# Fitting a helical minibinder to a peptidylprolyl isomerase

This site on an alphaproteobacterial peptidylprolyl isomerase poses a problem of mixed chemistry. Nonpolar side chains on the target's helices lie beside loops with exposed backbone, so a binder must cover greasy surface while also satisfying polar groups.

Target sequence: MLARIYTDLGNFVISFATSRAPVTCHYFLEIVRAGAFDHSSIFRIVNATNGEFRAETPIHIMQCGFNDTRAPFARTIAHESTQLTGLRHKKWTVSAAREGLGEVYPSFFICMEDEPELDFGGKRHPDGGGFAAFGKITDGFDVLESIYARAGSKEYLTQKIAIANATLVNGHPS

Starting binder, 66 residues: MELSAEELLEAARRYVELFREVKGEKKTMELYYEDFKAIFEELNADSEEVKEVLEEFKEVIEEYER

The two are predicted to dock like this:
């Protein structure tokens, strides 16, 4: 299962690991099918120099969707930890943003480097459960690197990069 | 193109086996059961294999109490 994300700076493609993380994949596929990523954004970029939250455990990510933990579709789902799925946070891994364990909202992030501290037992989240990786980038790498280079001095972007929509696509990346 | 009942069934079987090996919190395991059950219902999947795996889930969860 593939989704294409359309941004003002180009598009990228997510491959969903549905056989590994079916609950998390089902949640995000529901959002794509509903058109509920329409008019969302890339709103947060964390790099080597701008980390301000939990900076003792640095990460390199790009966060997409809605910056609102109470947005429509926010709910608790089963937490599909990297221990259960075998999906580790490597460069290009796509993972679910969350508050507490399993408390997801319509936001995902993309690993721009290997991020072992986001795995189960890692130090990034204080509850030790890590984040639920559910997919990987399979197309649009240059687009994502270009967007990543737009990081500011703060993690949250002052000028968000618009996401017009997301669509399900066939199994052939373009 | 969509999550298939076969994919979900294979994942459920794998999770049951993993939960037998890895101790976790009971409420977390109950969320797995409820989420798998709800997705099977959405897919209109009610085969004997689906009923069997959901029963295995419940059995594993009950063992975590002991």
């Amino acid at each position: 299962m593939l989704a294409r994300i359309y941004t003002d700076l180009g598009n990228f493609v997510i491959s969903f690991a549905t056989s590994r993380a079916p609950v998390t994949c089902h949640y995000f596929l529901e959002i794509v099918r509903a058109g509920a990523f329409d008019h969302s954004s890339i709103f947060r970029i964390v790099n080597a120099t701008n980390g301000e939250f939990r900076a003792e455990t640095p990460i390199h990510i790009m966060q997409c969707g809605f910056n609102d933990t109470r947005a429509p579709f926010a709910r608790t789902i089963a937490h599909e930890s990297t221990q259960l799925t075998g999906l580790r946070h490597k460069k290009w891994t796509v993972s679910a943003a969350r508050e507490g364990l399993g408390e997801v909202y319509p936001s995902f992030f993309i690993c721009m480097e290997d991020e072992p501290e986001l795995d189960f037992g890692g130090k990034r989240h204080p509850d030790g459960g890590g984040f639920a990786a559910f997919g990987k980038i399979t197309d649009g790498f240059d687009v994502l690197e270009s967007i990543y280079a737009r990081a500011g001095s703060k993690e949250y972007l002052t000028q968000k990069i618009a996401i017009a929509n997301a669509t399900l696509v066939n199994g052939h990346p373009s | 193109m969509e999550l298939s009942a076969e994919e979900l069934l294979e994942a459920a079987r794998r999770y049951v086996e993993l939960f037998r090996e890895v101790k976790g919190e009971k409420k977390t395991m109950e969320l797995y059961y409820e989420d798998f059950k709800a997705i099977f219902e959405e897919l209109n999947a009610d085969s004997e294999e689906v009923k069997e795996v959901l029963e295995e889930f419940k059995e594993v969860i009950e063992e975590y109490e002991r």

The binder's first helix runs past target Thr18, Pro22 and Leu84. Its second helix meets target Val23, His26 and the loop around Ala78, and its N-terminal loop also reaches the target. All structures and outcomes here are computed, with each effect drawn from a predicted interface rather than a measurement. Each round alters the parent sequence, meaning the best design up to that point.

## Round 1: L31W and I39Y

Both substitutions put large aromatics on the second helix, where Leu31 rests on target Ala78 and Ile39 on target Val23 and His26. The pair is predicted to be strongly unfavorable for binding. No reliable complex emerges, so the new contacts are unknown. The rings may be too bulky, though either alone could be responsible.

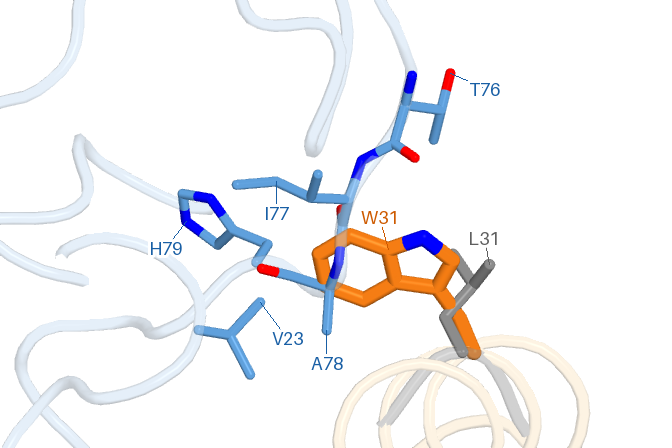
L31W, with the variant laid onto the parent's pose, near target Val23 and Thr76 through His79 (old side chain gray, new one orange, target residues blue). Here and below, any dashes link polar atoms that lie close in one sampled model; the discussion ignores those that don't recur across predictions.

## Round 2: E7W and D35V

Glu7, on the first helix, hydrogen bonds to target Thr18. Asp35, on the second, touches target Val23 and bonds to the backbone of Ala78. The variant will presumably bind far more weakly than the parent sequence. Its placement is uncertain. Two hydrogen bond acceptors give way to hydrophobic groups, and the size of tryptophan or the poor helix propensity of valine may add to the cost.

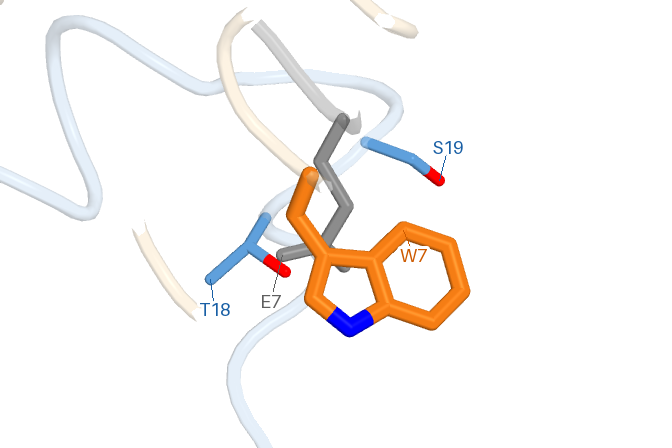
E7W beside target Thr18 and Ser19.

## Round 3: E2R and F19M

Glu2, in the binder's N-terminal loop, lies against target Met1 and Arg33, while Phe19 on the first helix contacts target Leu84. The pair is likely a wash. Arg2 only grazes the same partners and Met19 makes no lasting contact, which suggests that neither original interaction contributes much.

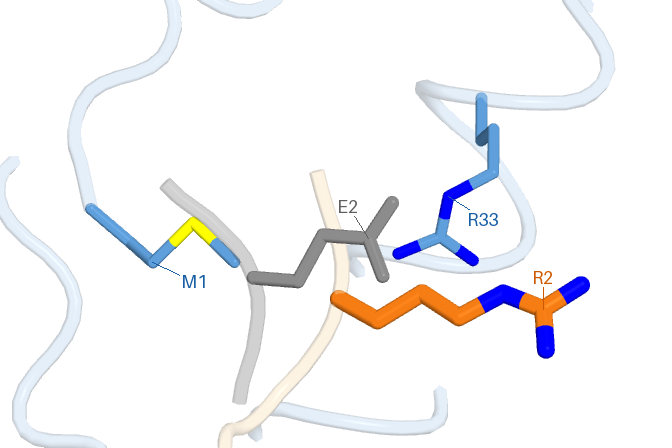
E2R with target Met1 and Arg33.

## Round 4: L3M and F19Y

Binder Leu3 reaches from the loop to target Thr18, Pro22 and His26, and Phe19 leans on target Leu84. The binder with both substitutions is a predicted hit comparable to the parent sequence. Met3 and Tyr19 keep the same partners, consistent with conservative exchanges that preserve a nonpolar chain and a ring. Neither is carried forward.

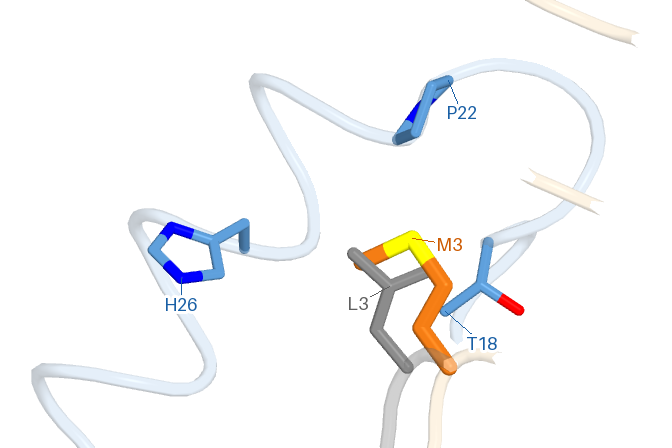
L3M among target Thr18, Pro22 and His26.

## Round 5: F19L and Y32K

Binder Phe19 and Tyr32 both touch target Leu84. From the second helix, Tyr32 also covers target Ala78 and His79 and bonds to the His79 backbone. The variant's modelled affinity is lower than that of the parent sequence, and no dependable pose is found. Since round 3 tolerates losing the Phe19 contact, the likelier cause is trading the ring at 32 for a flexible, charged lysine.

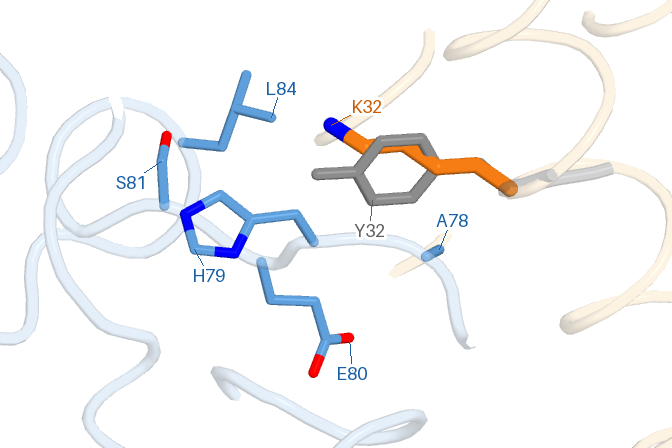
Y32K near target Ala78, His79, Glu80, Ser81 and Leu84.

## Round 6: L3F and D35N

Leu3 sits among target Thr18, Pro22 and His26, and Asp35 meets target Val23 and the Ala78 backbone. In this mutant, predicted target binding is enhanced, and it becomes the parent sequence.

Phe3 and Asn35 retain those contacts, including the backbone hydrogen bond, while binder Glu2 loses its packing against target Arg33. The ring may fill its space better, and a neutral amide may cost less to bury than a carboxylate. The two contributions cannot be separated.

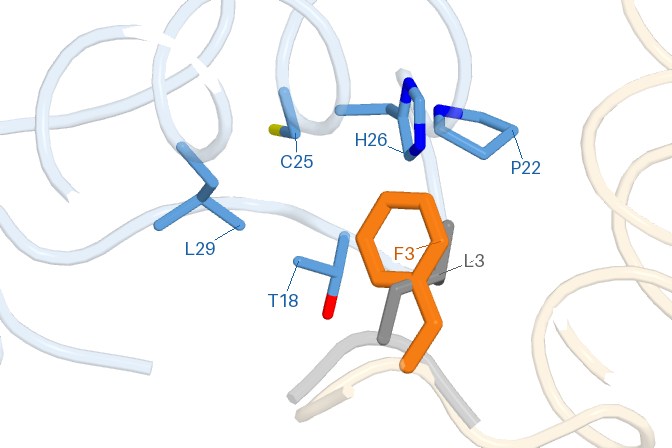
L3F with target Thr18, Pro22, Cys25, His26 and Leu29.

## Round 7: E7Q and E42Q

Two binder acids become amides: Glu7, hydrogen bonded to target Thr18, and Glu42 on the second helix, bonded to target His26. The pair is predicted to be unfavorable for binding. Gln42 keeps its bond, but Gln7 only brushes Thr18. That points toward position 7, where a carboxylate may be the better acceptor, although lost charge at 42 could also matter.

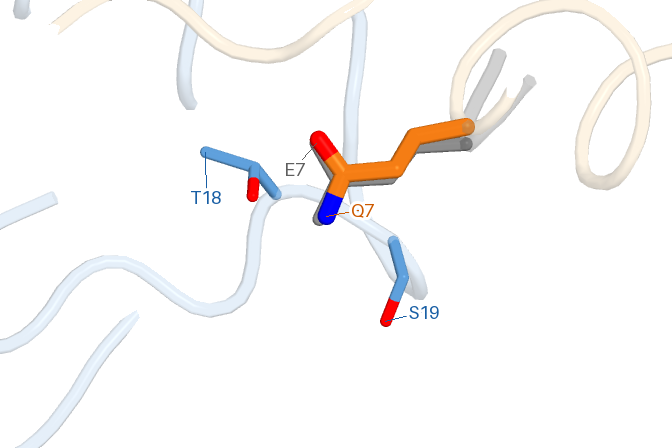
E7Q next to target Thr18 and Ser19.

## Round 8: I39V

This substitution trims one carbon from Ile39, which nestles against target Val23 and His26. The variant is expected to bind much more weakly than the parent sequence. It cannot be placed on the target with confidence. Valine is also nonpolar and branched, so the reach of isoleucine is probably what counts.

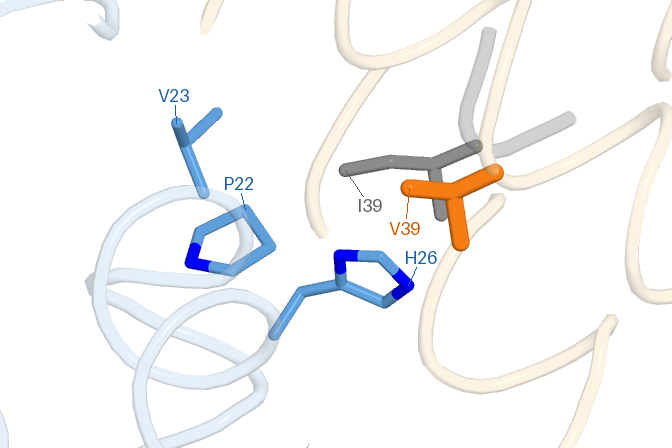
I39V facing target Pro22, Val23 and His26.

## Round 9: L31Y

Binder Leu31, in contact with target Ala78, becomes tyrosine. L31Y is likely a major setback. There is no trustworthy pose to inspect, but a long, rigid ring plausibly fits poorly against this target loop. The same reading suits the tryptophan of round 1.

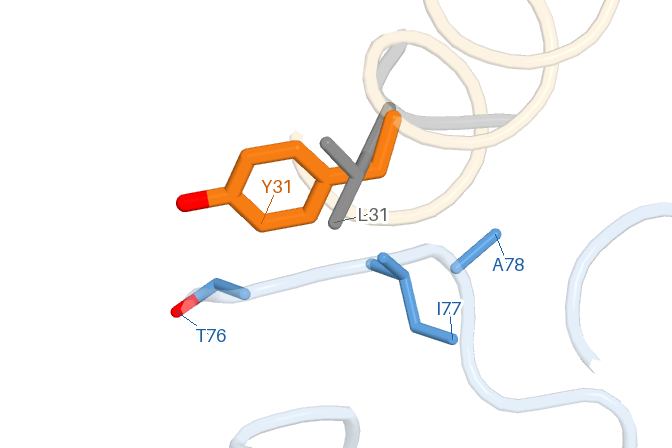
L31Y beside target Thr76, Ile77 and Ala78.

## Round 10: L18F

Leu18, on the first helix, touches target Leu84. The binder with L18F is a far stronger predicted hit than the parent sequence and replaces it. Phe18 keeps Leu84 and extends to target Gln83, while binder Glu42 gains packing against target His26. The broader ring probably covers more of this small helical patch, and here the gain belongs to a single substitution.

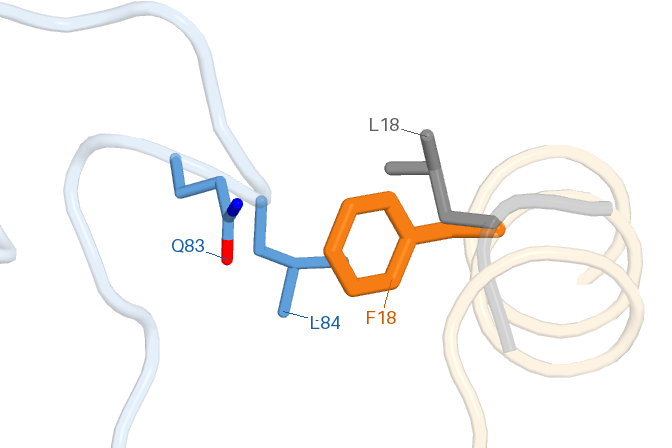
L18F with target Gln83 and Leu84.

## Round 11: F19A and Y32E

Phe19 contacts target Leu84, while Tyr32 lies on target Ala78 and Leu84 and bonds to the His79 backbone. The variant's computed affinity is far below that of the parent sequence, and its binding mode is unresolved. Removing both rings may strip packing from around Leu84, and Glu32 could be repelled by nearby target Glu80.

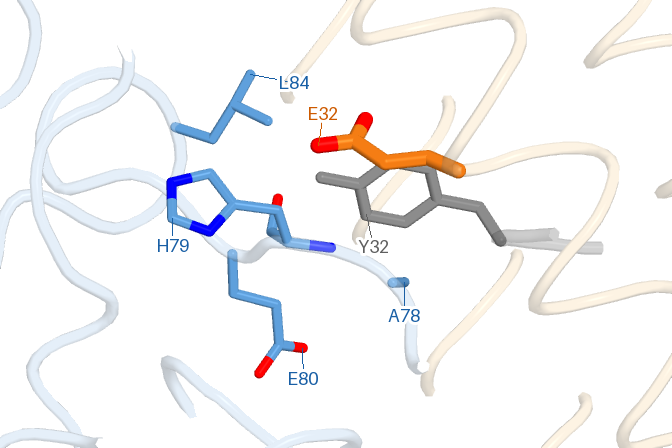
Y32E near target Ala78, His79, Glu80 and Leu84.

## Round 12: M1D

The binder's Met1, which now scarcely meets the target's own Met1, becomes aspartate. Predicted target binding is preserved in the mutant, and the parent sequence stays. Asp1 makes only glancing contact with target Met1 and Gly171, as might be expected of a largely exposed chain end.

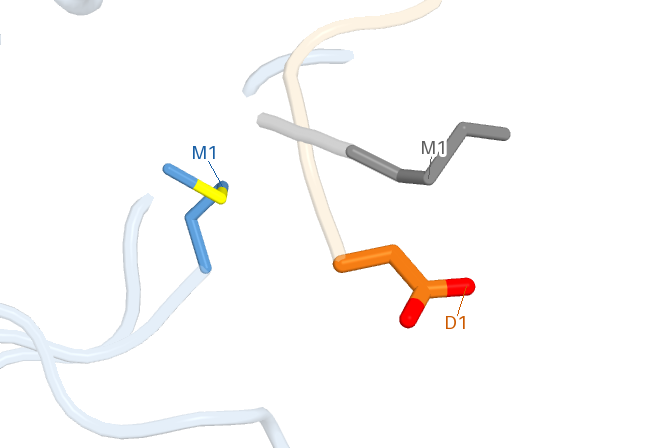
M1D near target Met1, with the old binder laid onto the new pose.

## Round 13: E7D and Y32H

In the current parent, Glu7 only skims target Thr18 and Ser19. Tyr32 contacts target Ala78 and Leu84 and bonds to the His79 backbone. The pair is likely an improvement, and both substitutions are carried forward.

Asp7 settles against Thr18 and Ser19 and hydrogen bonds to Thr18. His32 gives up Leu84 but keeps Ala78 and the backbone bond, and binder Phe3 gains target Leu29. The shorter acid may match the gap better while histidine preserves a hydrogen bonding ring, but neither is tested alone.

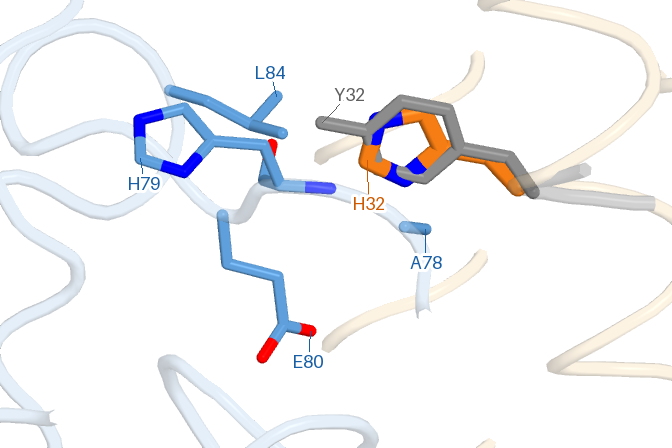
Y32H with target Ala78, His79, Glu80 and Leu84.

## Round 14: F3H and I39A

Phe3 now contacts target Thr18, Pro22, His26 and Leu29, and Ile39 spans target Val23 and His26. The variant will presumably show far weaker binding than the parent sequence. No convincing complex is predicted. Given the result with valine, alanine at 39 could suffice to explain the loss, though a more polar ring at 3 may contribute.

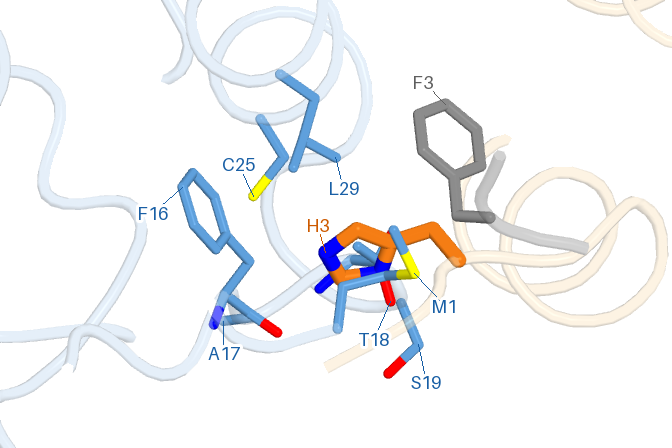
F3H, with the variant laid onto the parent's pose, near target Met1, Phe16 through Ser19, Cys25 and Leu29.

## Round 15: D7E and A11G

On the first helix, Asp7 engages target Thr18 and Ser19, and the Ala11 methyl rests on target Pro22. The pair is predicted to be highly unfavorable for binding. Glu7 still bonds to Thr18 but loses the close packing, and Gly11 leaves Pro22, hardly reaching Ser19. Glutamate is tolerated in earlier parents, so glycine may bear much of the cost by removing a contact and loosening the helix.

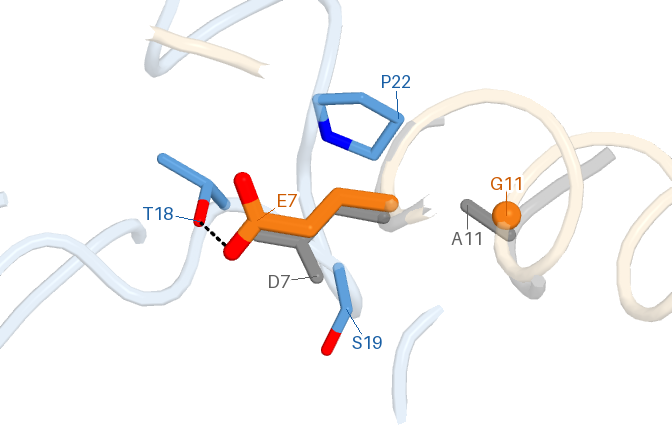
D7E and A11G with target Thr18, Ser19 and Pro22.

## Round 16: L31I and E42P

Leu31 lies against target Ile77 and Ala78, and Glu42 hydrogen bonds to target His26. The resulting binder is a much weaker predicted hit than the parent sequence. Ile31 keeps only Ala78 and Pro42 has no stable partner, although binder Phe3 picks up target Cys25. Proline cannot make the His26 bond and may distort the second helix, while the lost Ile77 contact could add to the damage.

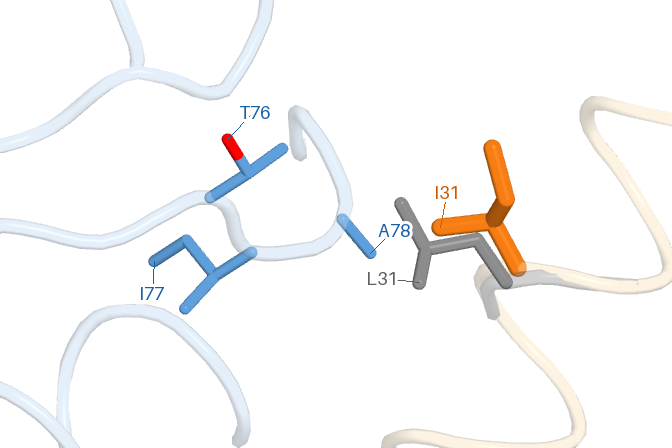
L31I beside target Thr76, Ile77 and Ala78.

## Round 17: L8M and N35F

Leu8, on the first helix, touches target Pro22. Asn35 contacts target Val23 and Ala78 and bonds to the Ala78 backbone. The variant's modelled affinity seems about the same as that of the parent sequence, which is retained.

Met8 keeps Pro22, while Phe35 gives up Ala78 and lies across target Pro22, Val23 and His26. Binder Phe3 gains target Cys25, but Asp7 loses target Thr18 and Ala11 loses Pro22. New nonpolar packing may offset the lost interactions.

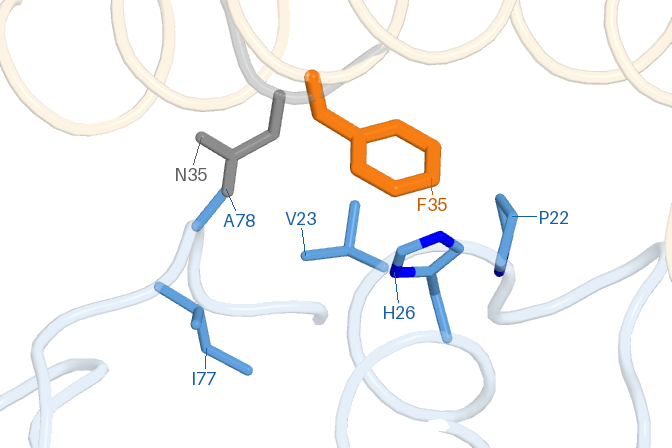
N35F among target Pro22, Val23, His26, Ile77 and Ala78.

## Round 18: L8A and L31F

Leu8 covers target Pro22, and Leu31 meets target Ile77 and Ala78. In this mutant, predicted target binding is greatly diminished. The binder adopts a different pose, with Ala8 making no consistent contact and Phe31 against target Arg20. Shrinking one leucine while enlarging the other probably spoils the original fit, in line with the other aromatics tried at 31.

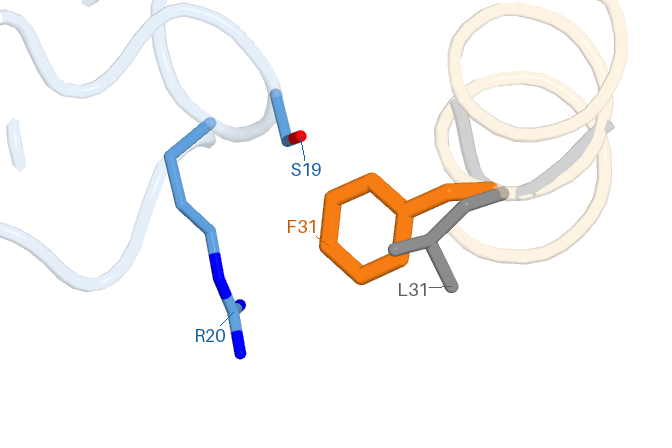
L31F near target Ser19 and Arg20, with the old binder laid onto the new pose.

## What this target wants from a binder

The best design is that of round 13, which carries L3F, E7D, L18F, Y32H and D35N. It is predicted to bind far better than the start, with a confidently modelled interface.

Final sequence: MEFSAEDLLEAARRYVEFFREVKGEKKTMELHYENFKAIFEELNADSEEVKEVLEEFKEVIEEYER

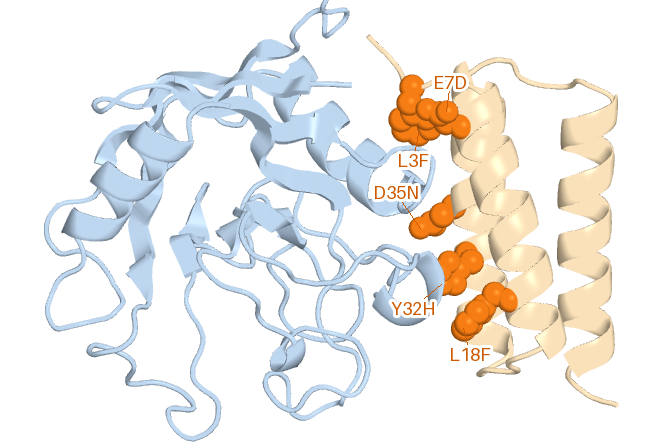
The final complex, with the target pale blue, the binder pale orange and side chains that differ from the start as orange spheres.

The predictions favor closely fitted nonpolar cover for the target helix bearing Pro22, Val23 and His26, supplied by binder Phe3, Leu8, Ala11, Phe36 and Ile39. They also favor phenylalanine at 18 over target Gln83 and Leu84, and leucine at 31 against target Ile77 and Ala78. The evidence is clearest at 18, 31 and 39, each changed on its own.

For the target's loops, they favor compact polar partners: Asp7 at Thr18, His32 at the His79 backbone and Asn35 at the Ala78 backbone. These preferences come from paired substitutions, and phenylalanine also appears tolerable at 35. Binder Glu42 bonds to target His26. Binder Arg14 and Tyr15, never varied, bond to the target backbone around Arg20, and Tyr15 also to target Glu80.

The predictions argue against aromatics at binder position 31 and shorter side chains at 39. With less certainty, they disfavor charge at 32, losing the acid at 7, glycine at 11 and proline at 42. Positions 1 and 2 appear to offer the most freedom, and 19 accepts methionine or tyrosine.